Student: The target is a bacterial DUF2313 domain-containing protein: MTLSGDDGKLYYKLWFPLLDFVNERCKVNKKLTSITDAERLNPTDVKAVSDALCDNIYLIDEYLAQHKEIIEEHRAIILGWKNYVKGKFLIERHLKKGSIFISFEEEDVYQVVGINNSIEEIFLFFSIPLLVEATLYPFRDVIITDGLIMPYNVVFGGGVKTTYKDIYIEAKKTASIIKTLN

The starting design is a 66-residue minibinder: MSEEEYQKLYEITKEAVKEAIEKGENIPEEFEKLAEEVKSSLSEPEMQKLFLELFIFAQYYKIISS

Structure prediction before any mutation:
Amino acid sequence: MTLSGDDGKLYYKLWFPLLDFVNERCKVNKKLTSITDAERLNPTDVKAVSDALCDNIYLIDEYLAQHKEIIEEHRAIILGWKNYVKGKFLIERHLKKGSIFISFEEEDVYQVVGINNSIEEIFLFFSIPLLVEATLYPFRDVIITDGLIMPYNVVFGGGVKTTYKDIYIEAKKTASIIKTLN
Amino acid sequence: MSEEEYQKLYEITKEAVKEAIEKGENIPEEFEKLAEEVKSSLSEPEMQKLFLELFIFAQYYKIISS
Repeated sequence: MTLSGDDGKLYYKLWFPLLDFVNERCKVNKKLTSITDAERLNPTDVKAVSDALCDNIYLIDEYLAQHKEIIEEHRAIILGWKNYVKGKFLIERHLKKGSIFISFEEEDVYQVVGINNSIEEIFLFFSIPLLVEATLYPFRDVIITDGLIMPYNVVFGGGVKTTYKDIYIEAKKTASIIKTLN
Repeated sequence: MSEEEYQKLYEITKEAVKEAIEKGENIPEEFEKLAEEVKSSLSEPEMQKLFLELFIFAQYYKIISS
């Protein structure tokens, strides 16, 4: 499951200029004039600026105050990113409707969709369950991740696999799978 | 594989991915083809690392280059 083609394009149209604003305000990478410089594209630099956004989430308000031309629908999307969830997750399974991310400490169960490619496609060469560091954002009525995901090289025994499977099953039974971030 | 050998392979495979994107090819299919070409040279953790890094690069390059 992914965003529609138009929504995937819209995500980056809104997200990249915000990151450029954060980079300028926080001086994360002084040599980087734009995150979208194709010749110097480096996912590590994108990750550093994205982390700075999360660490300085109030910058969303300042950004929107300086860009009054942004339409209300898009402002609501960008404001929603203040409700991000960042941390360690176990990717427990891939479903048609999205991939199941279970927060490692809190054990909250999230349904996450890809932007342009599914989470399953991104992790084509990985076995589940998979422990990752990730940032989750709301996008309208779904949860996405920015794709800046760092897997841990950890092998889980059958006990851990069974425990997290049971957490998913219970969340499904009780309709407590989190599908949006408010 | 040494860090230097890995970085050289990453740069070579990254150029192949750029070309595939510019030609409008299906990126997951190109990754499977590329994986078959390099799998005898890499351990499983090296394969995982390489293709995740390439996929992250491909996502941003596709958007920026379009």

How does it sit?

Tutor: Mostly along its third helix. Binder Q48, F51 and L52 meet the target's F123, F125, F126 and P151, while binder F55 lies against target N117, E121 and I122. Further along, binder Y60 nestles among target Y12, W15, F16, L41, V46 and L148. All structures and outcomes here are computed, with no experiment behind them.

Student: What does L52M/I56V/I64V do?

Tutor: Predicted binding is reduced. In the parent, our best design so far, these residues touch the target's F123/F126/P151 patch, P43 and T36/A38/L41 loop, respectively. The two valines may leave gaps, but the variant has no reliable pose to confirm that.

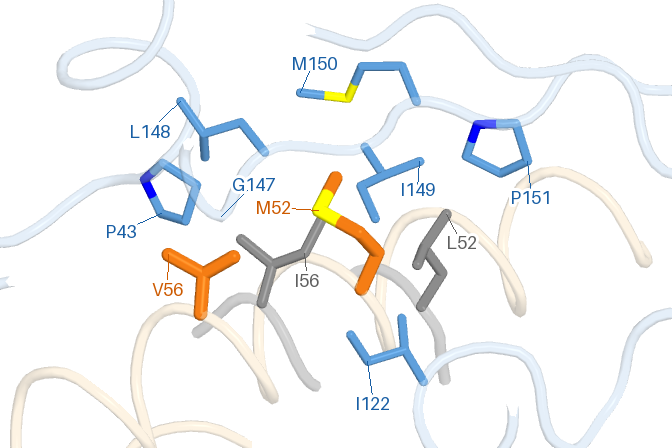
Binder L52M and I56V near target P43, L148 and P151, with old side chains gray, new ones orange and target residues blue. Dashes in these pictures mark polar contacts in a single prediction; the discussion ignores those that don't recur across predictions.

Student: And F55R/I64Q?

Tutor: The modelled interaction gets much weaker, and its geometry is uncertain. Binder F55 and I64 cover target I122 and L41, so charged or polar replacements plausibly lose hydrophobic packing.

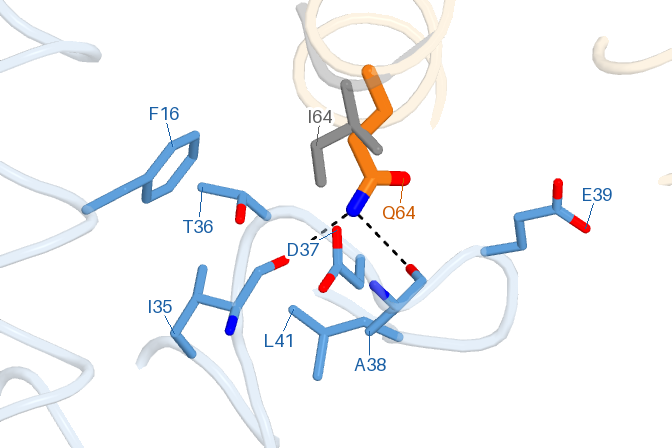
Binder I64Q beside target T36, A38 and L41.

Student: What about L52I/F55Y/I56F?

Tutor: Predicted binding is about unchanged. Binder F56 reaches beyond target P43 to W15, F16 and L148, among others, and binder I52 adds target I149. However, the pose shifts: binder Y55 lacks the contact with target E121, and binder M47 and Q48 leave target F125. Gains and losses may cancel, and the parent stays.

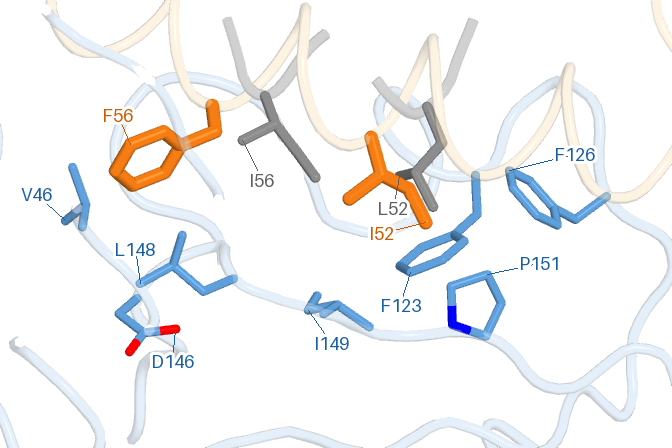
Binder I56F and L52I among target V46, F123, F126 and L148.

Student: How does E32Y/Q48S/L52F fare?

Tutor: It is predicted to weaken binding. Binder E32 only grazes target L124, but Q48 hydrogen-bonds to the backbone of target F125, which serine may be too short to reach. Phenylalanine could also fit poorly where L52 sits. Without a dependable pose, both are guesses.

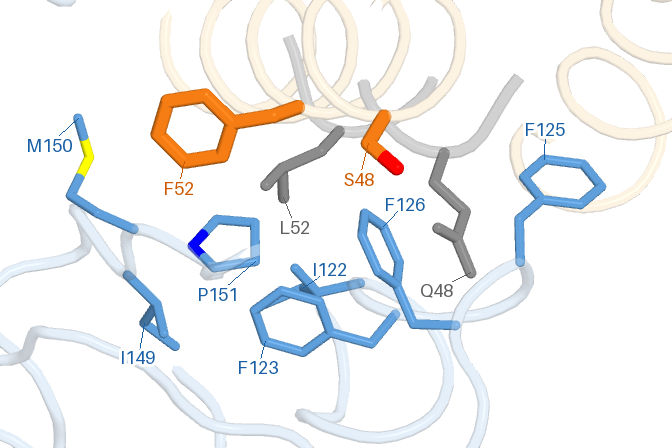
Binder L52F and Q48S near target F123, F125 and F126.

Student: And P28V/Q48I/Y60V?

Tutor: That is predicted to be deleterious, again with no clear placement. Binder P28 is marginal to the interface, but isoleucine cannot make Q48's side-chain hydrogen bond, and valine would fill little of the target pocket around binder Y60.

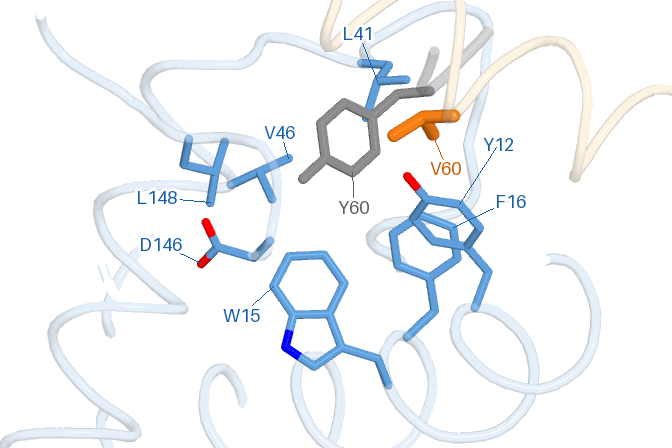
Binder Y60V amid target Y12, W15, F16 and L148.

Student: What happens with Y60R/Y61F/I63T?

Tutor: Predicted binding is sharply reduced, and the pose is unresolved. Binder Y61 only brushes target A38 and L41, and binder I63 rests on target Y12. I suspect arginine's charge in Y60's hydrophobic pocket, though the step does not isolate it.

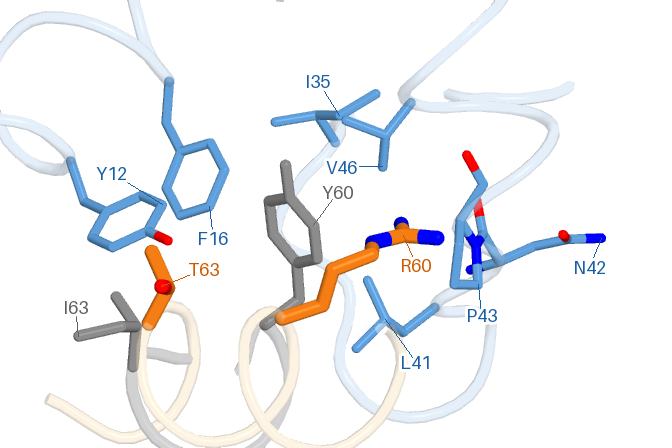
Binder Y60R and I63T, overlaid on the parent's pose, near target Y12, F16 and L41.

Student: What about Y60F/I63A?

Tutor: The modelled interaction gets much stronger. Binder F60 gives up tyrosine's hydrogen bond to the target D146 backbone, but keeps the pocket contacts and adds target P43. Binder A63 retains target Y12 and gains F16, while binder F57 and I64 pick up target P43 and F16, respectively. Losing a hydroxyl and some bulk may let the helix settle more snugly. The pair shares the credit, and both substitutions enter the parent.

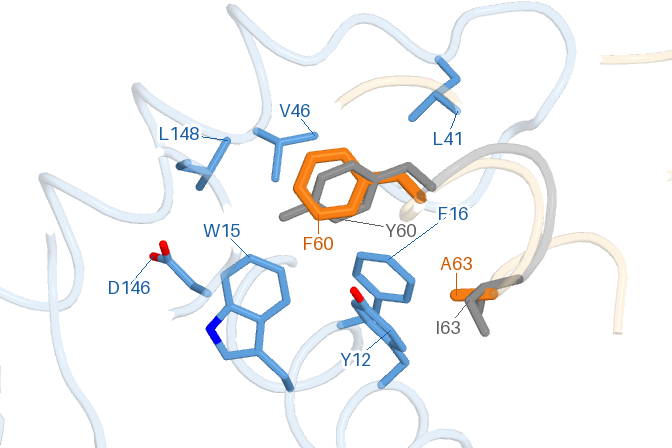
Binder Y60F and I63A with target Y12, W15, F16 and D146.

Student: On that parent, what does P28R/A35E/F55L do?

Tutor: It is predicted to be damaging. Binder R28 forms a salt bridge with target E121, but binder L55 keeps only target I122, losing N117 and E121. Binder E35 still touches target F125, now putting a charge beside that ring. The salt bridge apparently cannot offset these changes.

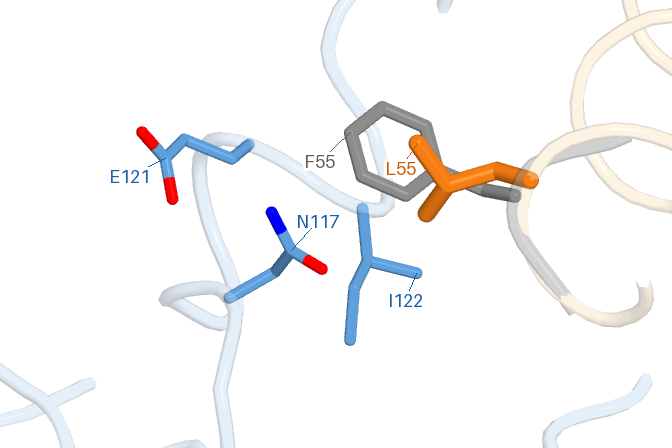
Binder F55L beside target N117, E121 and I122.

Student: And E11N/P45Q/A63Y?

Tutor: Predicted binding is reduced. Binder Y63 adds target K13 to Y12 and F16, but binder I64 loses target F16. Binder position 11 stays off the interface, and Q45 just skims target N153. Replacing proline might alter the start of the third helix, but the contacts leave the cause open.

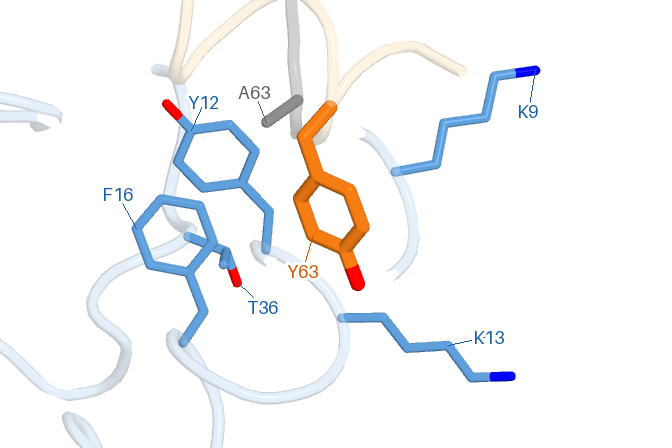
Binder A63Y near target Y12, K13 and F16.

Student: How about P28A/L52F?

Tutor: That is predicted to weaken binding greatly. Binder A28 loses proline's faint contact with target N117 and E121. Binder F52 adds target I149 and M150, yet binder Q48, F57 and A63 lose packing against target F125, P43 and F16, respectively. The bulky ring may prop the helix away from the surface.

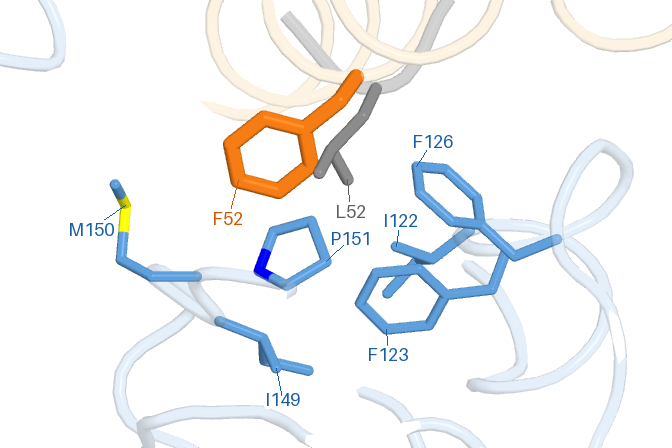
Binder L52F among target F123, F126, I149 and M150.

Student: What comes of A35F/Q48I/I64M?

Tutor: A much weaker modelled interaction. Binder F35 and I48 both lose target F125, including the backbone hydrogen bond, and binder M64 loses target L41. The pose shifts, taking binder L52 off target F123 and F126. New contacts appear elsewhere, but seemingly cannot replace that aromatic patch.

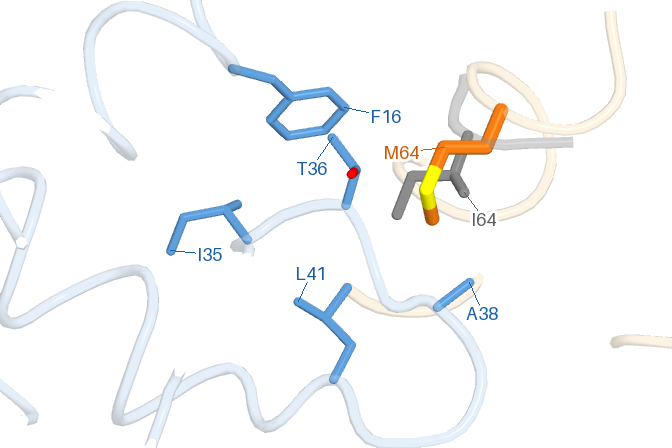
Binder I64M near target F16, T36, A38 and L41.

Student: And P28V/I56T/A63Y?

Tutor: This step is predicted to be advantageous, and all three substitutions carry forward. Binder V28 sits against target E121, which proline only grazed, and binder T56 keeps target P43. Binder Y63 again spans target Y12, K13 and F16, this time with binder I64 retaining target F16. Since A63Y and P28V also appear in steps with reduced predicted binding, their value may depend on the accompanying substitutions.

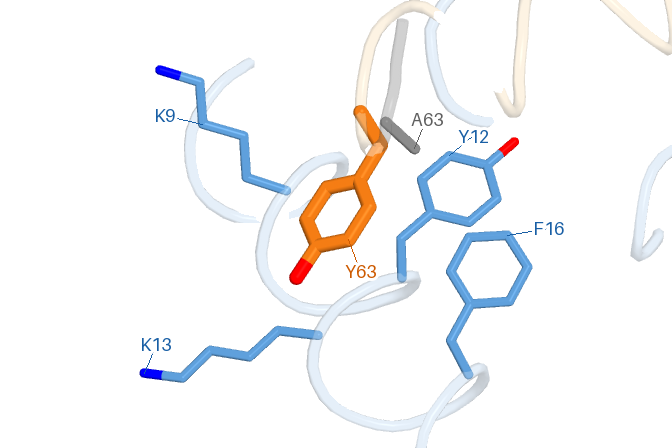
Binder A63Y alongside target K9, Y12, K13 and F16.

Student: What does T13L/M47L/K62D do?

Tutor: Predicted binding is improved, making this the new parent. Binder positions 13 and 62 make no consistent target contact before or after, and L47 touches target F125 less than methionine does. Elsewhere, binder E32 and Q59 gain packing on target L124 and I122, respectively. The effect may be indirect, as the substituted residues' own contacts do not explain it.

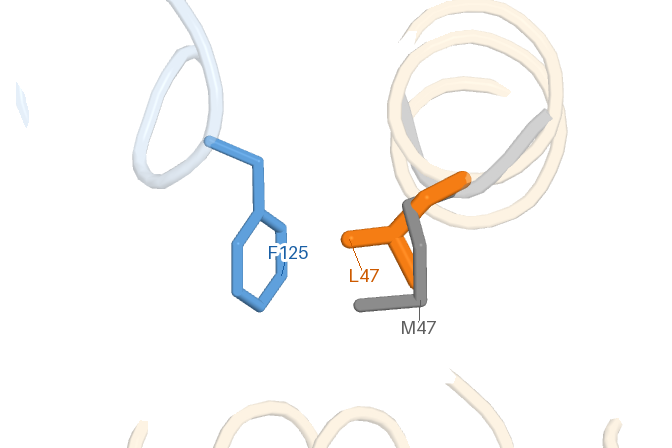
Binder M47L beside target F125.

Student: And S40D/Q59M?

Tutor: That is predicted to be neutral, so the parent stays. Binder position 40 remains clear of the target, and M59 leans on target I122 just as glutamine does. Either long side chain seems to serve there.

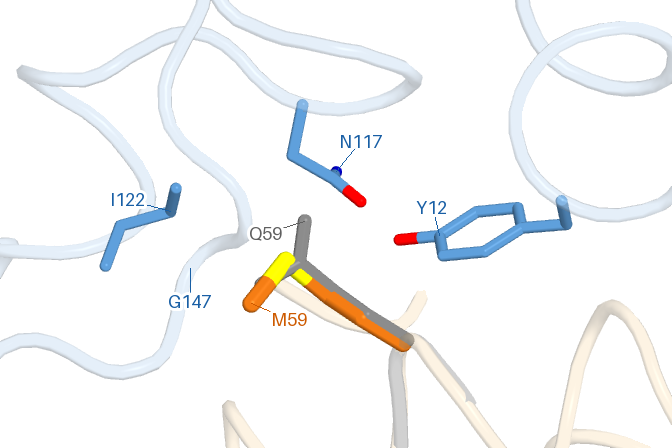
Binder Q59M near target N117 and I122.

Student: What about K8R/E44Y?

Tutor: It is predicted to be tolerated, with no real gain, and is not kept. Binder position 8 stays away from the target. Binder Y44, unlike glutamate, lies against target F125 and hydrogen-bonds to its backbone, and binder L47 closes in too. Perhaps that ring is already well covered.

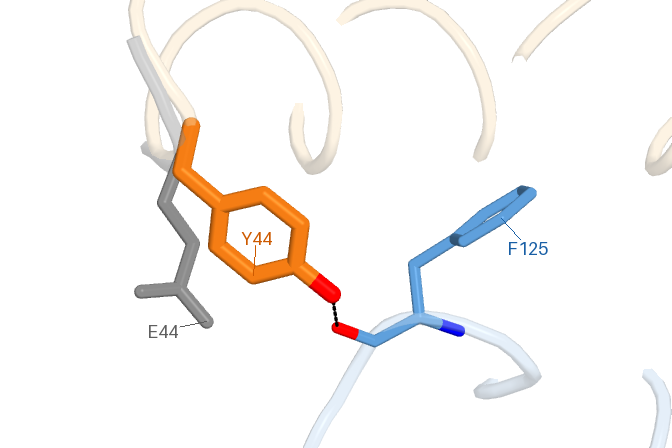
Binder E44Y beside target F125.

Student: Which design is best overall?

Tutor: The one carrying T13L/P28V/M47L/I56T/Y60F/K62D/I63Y, with a confidently modelled interface and much stronger predicted binding than the start.

Its sequence is: MSEEEYQKLYEILKEAVKEAIEKGENIVEEFEKLAEEVKSSLSEPELQKLFLELFTFAQFYDYISS

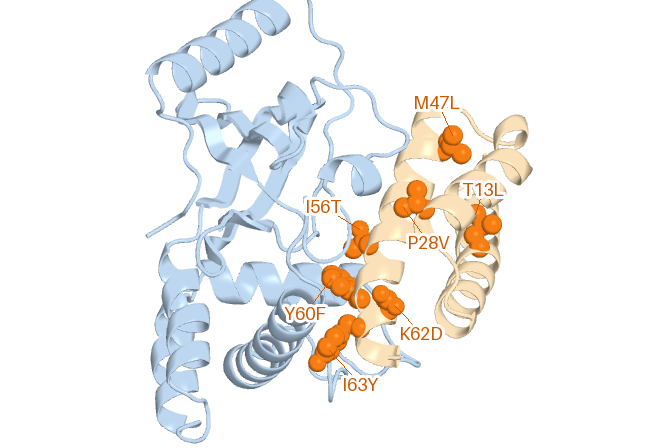
The whole final complex, with the target pale blue, the binder pale orange and side chains that differ from the start as orange spheres.

Student: So what does this target want from a binder?

Tutor: The predictions favor a helix anchored at two hydrophobic patches. At one, binder F60 fills the pocket of target Y12, W15, F16, L41, P43, V46 and L148, supported by aromatic F57 and Y63 and aliphatic I64. At the other, target F123, F125 and F126 are covered by small A35, hydrogen-bonding Q48, aromatic F51 and medium-sized L52 on the binder. Between them, they favor an aromatic ring at binder 55 against target I122, with more latitude at binder 56 and 59.

They disfavor designs with a small or charged residue at binder 60, phenylalanine at 52, no ring at 55, or replacements for Q48 or I64, although each of those comes mixed with other substitutions. Extra contacts seem to offer little when they loosen either anchor.